# Mutating a nanobody against a bacterial nucleotidyltransferase domain protein

The target, a bacterial polymerase beta nucleotidyltransferase domain-containing protein: MITKNEKEIILRCAQEYNVSSIYLFGSSSEEKIEANDIDIGVKGIEPKSFFKFYAELVKKLPKPVDLVDLSKKSLFNKLIEETGVRIYG

The starting nanobody: QVQLVESGGGLVQAGDSLRLSCAASGRTLSRYVIAWFRQAPGKEREFVAAISWSLGSTYYADSVRGRFTISKDNAKNTVNLRMNSLKSEDTAIYYCAAIRNRYSPEYVDEEFVAYWGQGTQVTVSS

Backbone model:
């Protein structure tokens, strides 16, 4: 699971970029372990804002960040929405 | 920690096909999106194609969609770019790049490149 501070940073950035929802997946969603990476799915973000949002997260978070646009149809993205931990929206 | 070496460039005629390879040394590419960029004389470097190593999903620039195919070979730890129906405007130095955002080949940007290859020249004559 991500730390309280990491979560606060993500939520603040999500509000700034007016995204619809944020999901954690991979080790970031697991309560009993500290995550080595910060794996984030975002829904409701404009494609041109994606790079700025990603850059902001990379700048402010202390671990490597993977960011996935959940508006794209794929099996992987469906699994994130179904099994991930929703932390915003 | 990752070294990328491109190969397969050369001089070809318009309409020909060419296959570029990007070999990675030492470490698995599972953490990365691998992308090809190209830079024509007097122009800015531009995105060509990308593949997520872990997912196998791909993305192409509009100018090459339908003509170029990006693929990976796990056994050889390489990424390949098959370029069909080459045009004079495809003349450029082609660069292999590793990008940390592992799952999103449709969102590649030079700002997030962790490692660059040295480039390989492709020249298409009419």
């Amino acid at each position: 699971m991500i730390t309280k501070n990491e979560k606060e940073i993500i939520l603040r950035c999500a509000q700034e970029y007016n995204v619809s929802s944020i999901y954690l997946f991979g080790s970031s969603s697991e309560e009993k372990i500290e995550a080595n990476d910060i794996d984030i799915g975002v829904k409701g973000i404009e494609p041109k804002s994606f790079f700025k949002f990603y850059a902001e997260l990379v700048k402010k978070l202390p671990k490597p960040v993977d960011l996935v646009d959940l508006s794209k149809k794929s099996l992987f993205n469906k699994l994130i929405e179904e099994t991930g931990v929703r932390i915003y929206g | 920690q990752v070294q990328l070496v491109e190969s397969g460039g050369g001089l070809v005629q318009a309409g020909d096909s060419l296959r570029l390879s990007c070999a990675a040394s030492g470490r698995t590419l599972s953490r990365y999106v691998i992308a090809w960029f190209r830079q024509a004389p007097g122009k800015e470097r531009e995105f060509v194609a990308a593949i997520s190593w872990s997912l196998g999903s791909t993305y192409y620039a509009d100018s090459v969609r339908g003509r170029f195919t990006i693929s990976k070979d796990n056994a050889k730890n390489t990424v390949n770019l098959r370029m069909n129906s080459l045009k004079s405007e495809d003349t450029a130095i082609y660069y292999c790049a590793a990008i940390r955002n592992r799952y999103s080949p449709e969102y590649v940007d030079e700002e997030f490149v962790a490692y660059w290859g040295q480039g390989t020249q492709v020249t298409v004559s009419s």

The target site combines helix residues (F50, F51, Y54, A55, F76), a strand (D66 to D69) and loop residues (F25, D37, K72). The nanobody meets it mostly through CDR3, along with R31 in CDR1 and L55 in CDR2. Numbering is sequential along each chain, without an antibody scheme.

All structures and binding effects here come from computation rather than measurement. Each trial mutates the baseline, the best design so far, and is compared with it.

## Trial 1: Y103E, Y107L

Y103E with Y107L is strongly disfavored by the calculation. In the baseline, Y103 packs against target F25, D66, V68 and F76, while Y107 lies against target F50, F51, D69 and K72 and hydrogen-bonds to D69. The variant has no reliable pose, so its contacts are unknown. Plausibly, glutamate suits neither the greasy patch nor the acidic D66, and leucine cannot supply the hydrogen bond.

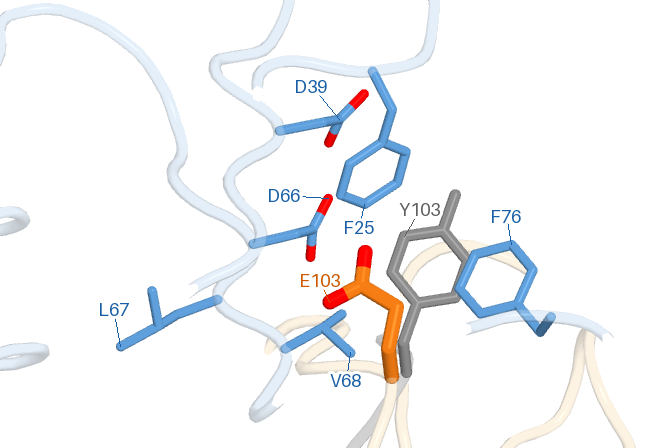
Y103E overlaid on the baseline pose near target F25, D66, V68 and F76, with the old side chain gray, the new one orange and target residues blue. Only one of the repeated predictions is pictured each time, with dashes for its possible hydrogen bonds; the description keeps to bonds found in a majority of the models.

## Trial 2: I34M, S104T, A114Q

The calculation strongly disfavors I34M, S104T and A114Q together, and cannot dock the variant with confidence. Only S104 has a steady contact in the baseline, a hydrogen bond to the backbone of target L67. Threonine keeps the hydroxyl, but its methyl might crowd the strand. The other mutations could instead disturb the nanobody's own loops.

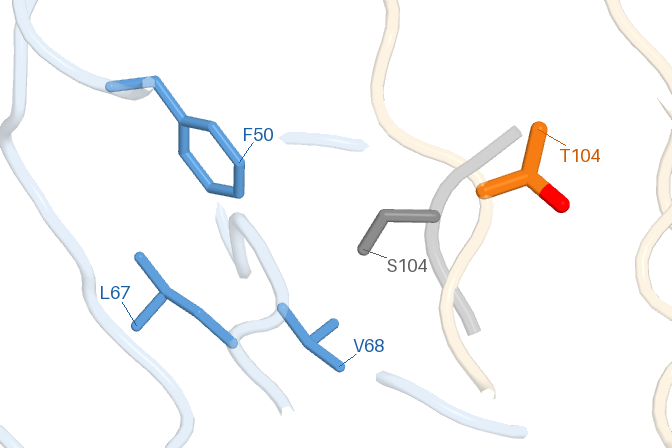
S104T overlaid on the baseline pose, near target F50, L67 and V68.

## Trial 3: R102H, Y107N

Combining R102H and Y107N is heavily disfavored, leaving the binding mode uncertain. R102 forms salt bridges with target D37 and D66, and its backbone hydrogen-bonds to D66. Histidine is shorter and mostly neutral, so it probably replaces those bridges poorly. Asparagine at 107 stays polar but lacks the ring that covers target F50 and F51.

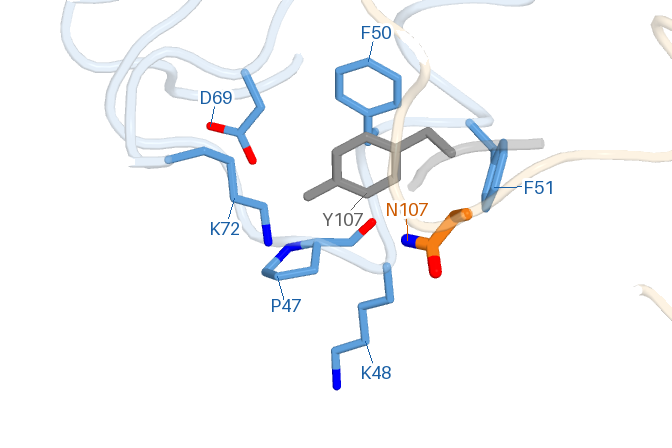
Y107N overlaid on the baseline pose, near target F50, F51, D69 and K72.

## Trial 4: R31K, L55M, F112Y

R31K, L55M and F112Y are strongly disfavored as a set, with no dependable pose. Each looks conservative, but each alters a contact: R31 pairs with target D37, L55 rests on target F76, and F112 packs against target F51, Y54 and A55. A hydroxyl at 112 may be costly to bury, though the mutations cannot be separated.

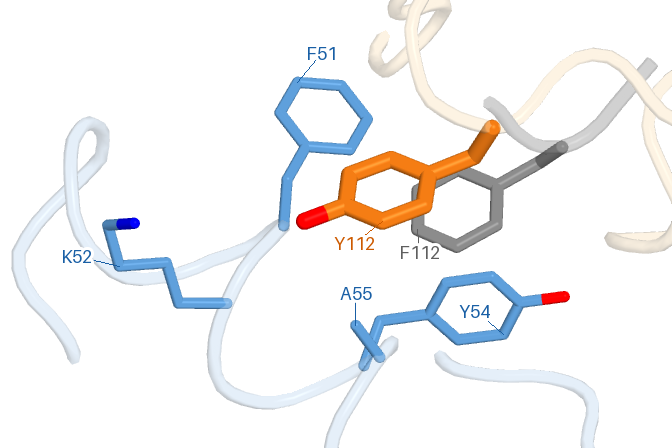
F112Y beside target F51, Y54 and A55.

## Trial 5: R31L, N101T, Y107W

With R31L, N101T and Y107W, the design is again heavily disfavored and its placement unclear. Leucine cannot keep the salt bridge to target D37. N101 packs on target Y54 and hydrogen-bonds to the backbone of target L67, which the shorter threonine may not reach. Tryptophan is aromatic but bulkier than tyrosine, and lacks its hydroxyl.

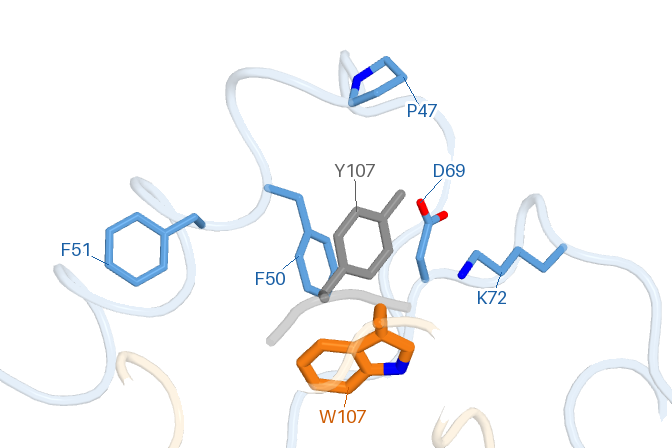
Y107W among target F50, F51, D69 and K72.

## Trial 6: R102N, F112G

The calculation disfavors R102N plus F112G by a wide margin and settles on no convincing complex. Asparagine removes the charge facing target D37 and D66, and glycine removes the ring lying on the target helix. Either loss could be enough.

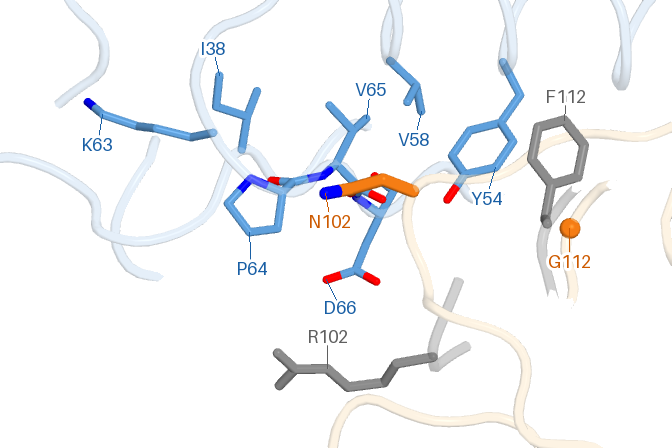
R102N and F112G overlaid on the baseline pose, near target Y54, V58 and D66.

## Trial 7: R31W, F112Y

R31W paired with F112Y is strongly disfavored, and no trustworthy pose emerges. Tryptophan puts a large neutral ring where arginine meets target D37. F112Y also appears in trial 4, which casts suspicion on its hydroxyl, but both trials change position 31 too.

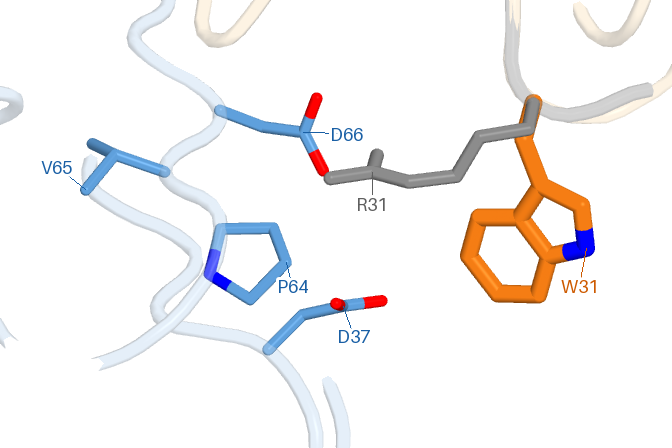
R31W overlaid on the baseline pose, near target D37, P64 and D66.

## Trial 8: R31N, Y107P

R31N and Y107P leave the design heavily disfavored, without a well-defined pose. Asparagine lacks the charge for target D37. Proline gives up tyrosine's aromatic surface and its means of bonding to target D69, and may also reshape CDR3.

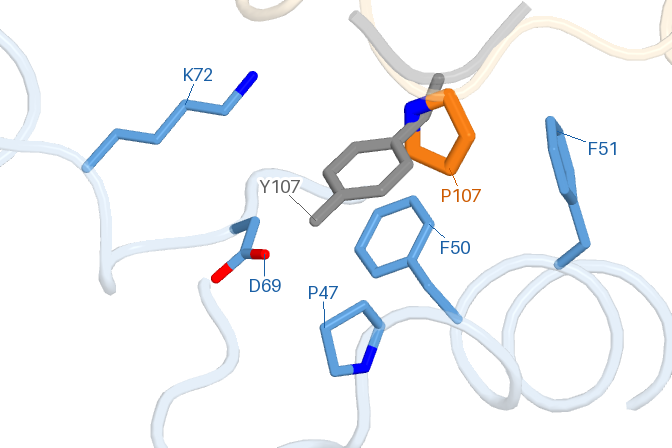
Y107P near target F50, F51, D69 and K72.

## Trial 9: N101M, Y107W, D109L

The trio N101M, Y107W and D109L is strongly disfavored by the calculation, which cannot place it reliably. Leucine seems a reasonable match for target F51, where D109 packs. However, the other mutations remove groups suited to hydrogen bonding with target L67 and D69, and added hydrophobicity may not compensate.

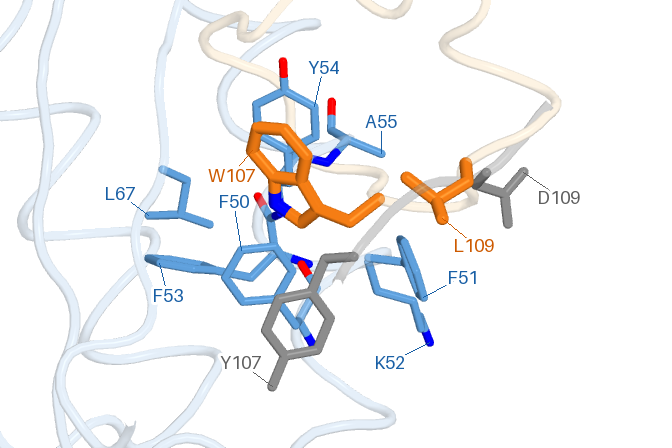
Y107W and D109L overlaid on the baseline pose, near target F50, F51 and Y54.

## Trial 10: N101L, R102Y, D109S

The calculation heavily disfavors N101L, R102Y and D109S together, with the pose unresolved. The likely cost is losing both the amide beside target L67 and the charge beside target D37 and D66. Serine also offers target F51 little surface.

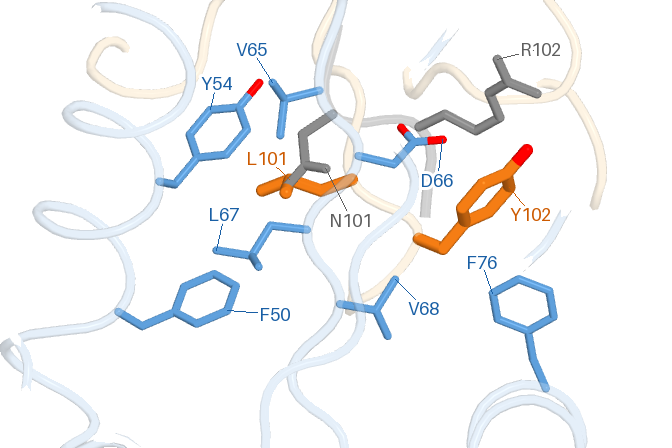
N101L and R102Y near target Y54, D66 and L67.

## Trial 11: V33T, D109Y, E111A

V33T, D109Y and E111A together are favored by the calculation. Y109 packs on target F51, as the aspartate did. E111 only grazes target A55, whereas A111 packs on F51, and Y107 loses its own F51 contact. Position 33 has no steady contact before or after.

Replacing two carboxylates with a ring and a methyl plausibly suits this hydrophobic helix face, although no mutation can be credited alone. All three enter the baseline.

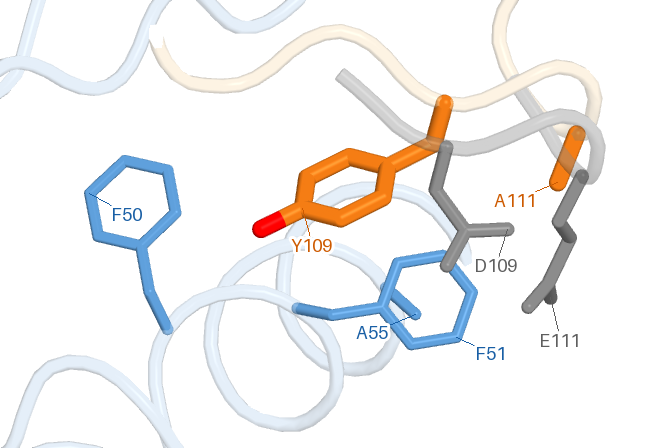
D109Y and E111A beside target F50, F51 and A55.

## Trial 12: S30E, N101I

Against the new baseline, S30E with N101I is strongly disfavored and has no credible pose. S30 makes no steady contact, while N101 now hydrogen-bonds to target Y54 as well as the L67 backbone. Isoleucine's side chain can do neither, making it the likelier cause, though the added negative charge at 30 may contribute.

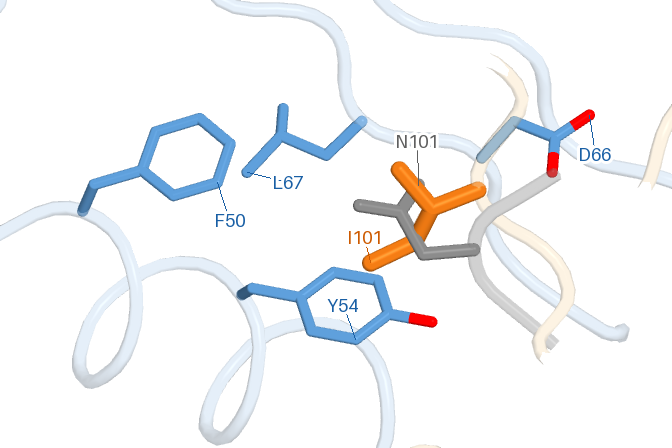
N101I near target F50, Y54 and L67.

## Trial 13: R102F, S104K

R102F and S104K are heavily disfavored together, and the docking is uncertain. Phenylalanine cannot form salt bridges with target D37 and D66. Lysine restores a positive charge two positions along, but probably fits poorly where the small serine bonds to the backbone of target L67.

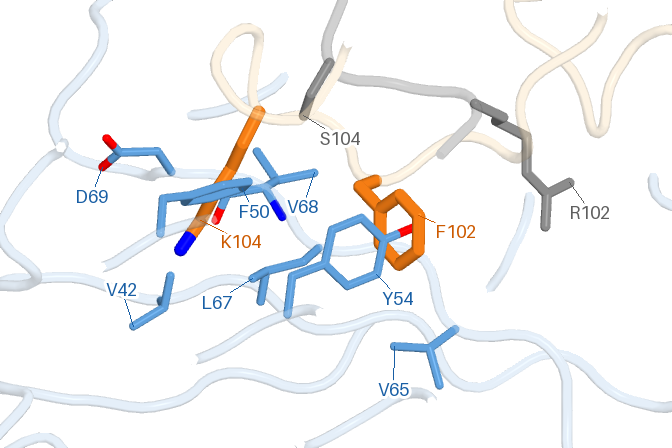
R102F and S104K overlaid on the baseline pose, near target Y54, L67 and V68.

## Trial 14: S30R, Y107P

The calculation strongly disfavors S30R with Y107P, finding no reliable arrangement. Y107 here packs on target F50, D69 and K72 and still hydrogen-bonds to D69. Because S30 has no steady contact and trial 8 also contains Y107P, the proline is the stronger suspect.

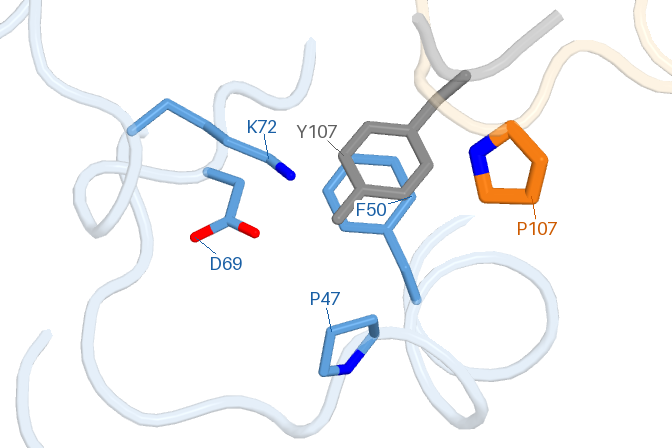
Y107P overlaid on the baseline pose, near target F50, D69 and K72.

## Trial 15: R102Q, Y109V

R102Q alongside Y109V is disfavored by a large margin, with no clear pose. Glutamine is long and polar but uncharged, so it cannot salt-bridge to target D37 or D66. Valine offers target F51 less surface than tyrosine does.

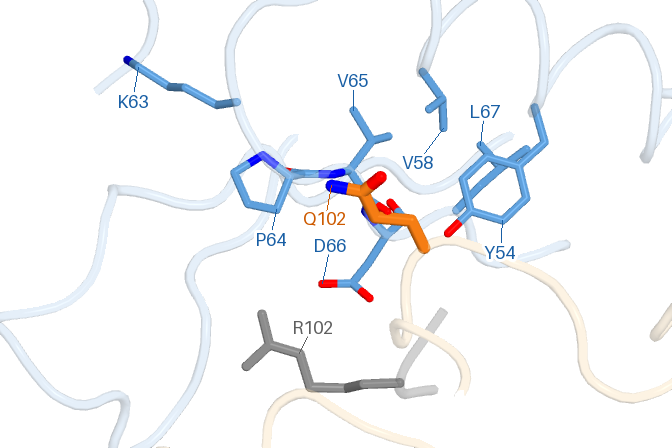
R102Q overlaid on the baseline pose, near target P64, V65 and D66.

## Trial 16: R31G, R102S

Introducing R31G and R102S is strongly disfavored, leaving the complex poorly defined. Both arginines pair with target D37, and R102 also pairs with and packs on target D66. The nanobody's charged partners for this acidic patch are gone, a likely explanation.

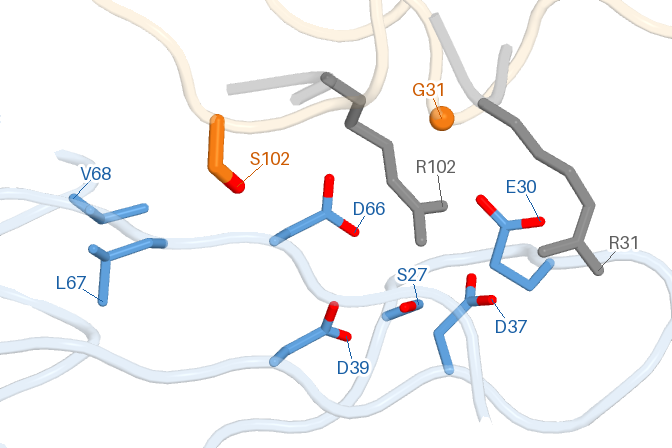
R102S and R31G overlaid on the baseline pose, near target D37, D39 and D66.

## Trial 17: R31S, R102K

R31S with R102K is favored by the calculation. S31 makes no steady contact, so the CDR1 salt bridge to target D37 disappears. K102 keeps the salt bridge to D37 and the packing and backbone hydrogen bond with target D66, but loses the D66 salt bridge.

These contacts do not explain the gain. The comparison with trial 16 does suggest that a positive charge at 102 matters more than one at 31. Both mutations are carried forward.

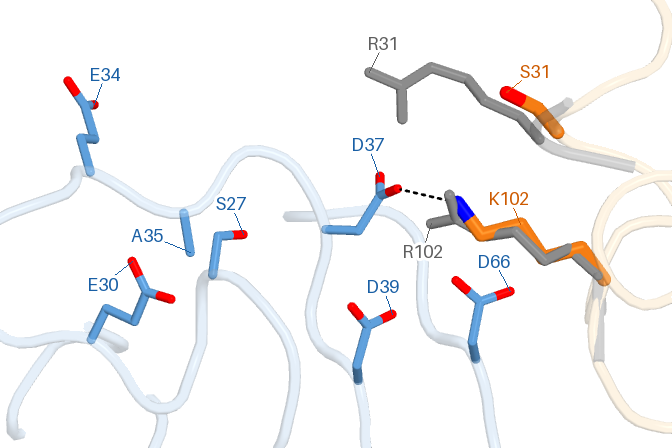
R102K and R31S near target D37, D39 and D66.

## The resulting design

The best design overall comes from trial 17 and carries R31S, V33T, R102K, D109Y and E111A. The calculation favors it strongly over the start, and its predicted interface is moderately confident.

Its sequence: QVQLVESGGGLVQAGDSLRLSCAASGRTLSSYTIAWFRQAPGKEREFVAAISWSLGSTYYADSVRGRFTISKDNAKNTVNLRMNSLKSEDTAIYYCAAIRNKYSPEYVYEAFVAYWGQGTQVTVSS

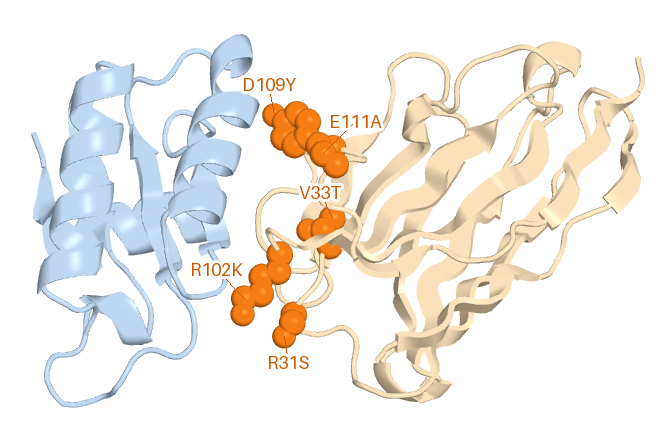
The final complex, with the target pale blue, the nanobody pale orange and side chains that differ from the start as orange spheres.

## What this target wants from a binder

The predictions favor an interface carried by CDR3, though every trial combines mutations, so preferences at single positions are inferences.

Along the target strand, they favor small polar side chains, N101 and S104, hydrogen-bonding to the L67 backbone. Position 102 appears to need a long, positive side chain, lysine or arginine, reaching target D37. Position 31 can then do without its charge.

On the hydrophobic surfaces, the predictions favor aromatic rings. Y103 covers target F25, V68 and F76, with binder L55 also on F76. Y107 packs on target P47, F50 and K72 and hydrogen-bonds to D69. F112 lies on target F51, Y54, A55 and V58. Beside target F51, Y109 and A111 are preferred to the original acidic pair.

The predictions argue against neutralizing 102, putting hydrophobic residues at 101, enlarging 104, or replacing the rings at 103, 107 and 112. Even close substitutes, such as tryptophan at 107 or tyrosine at 112, appear only in strongly disfavored designs.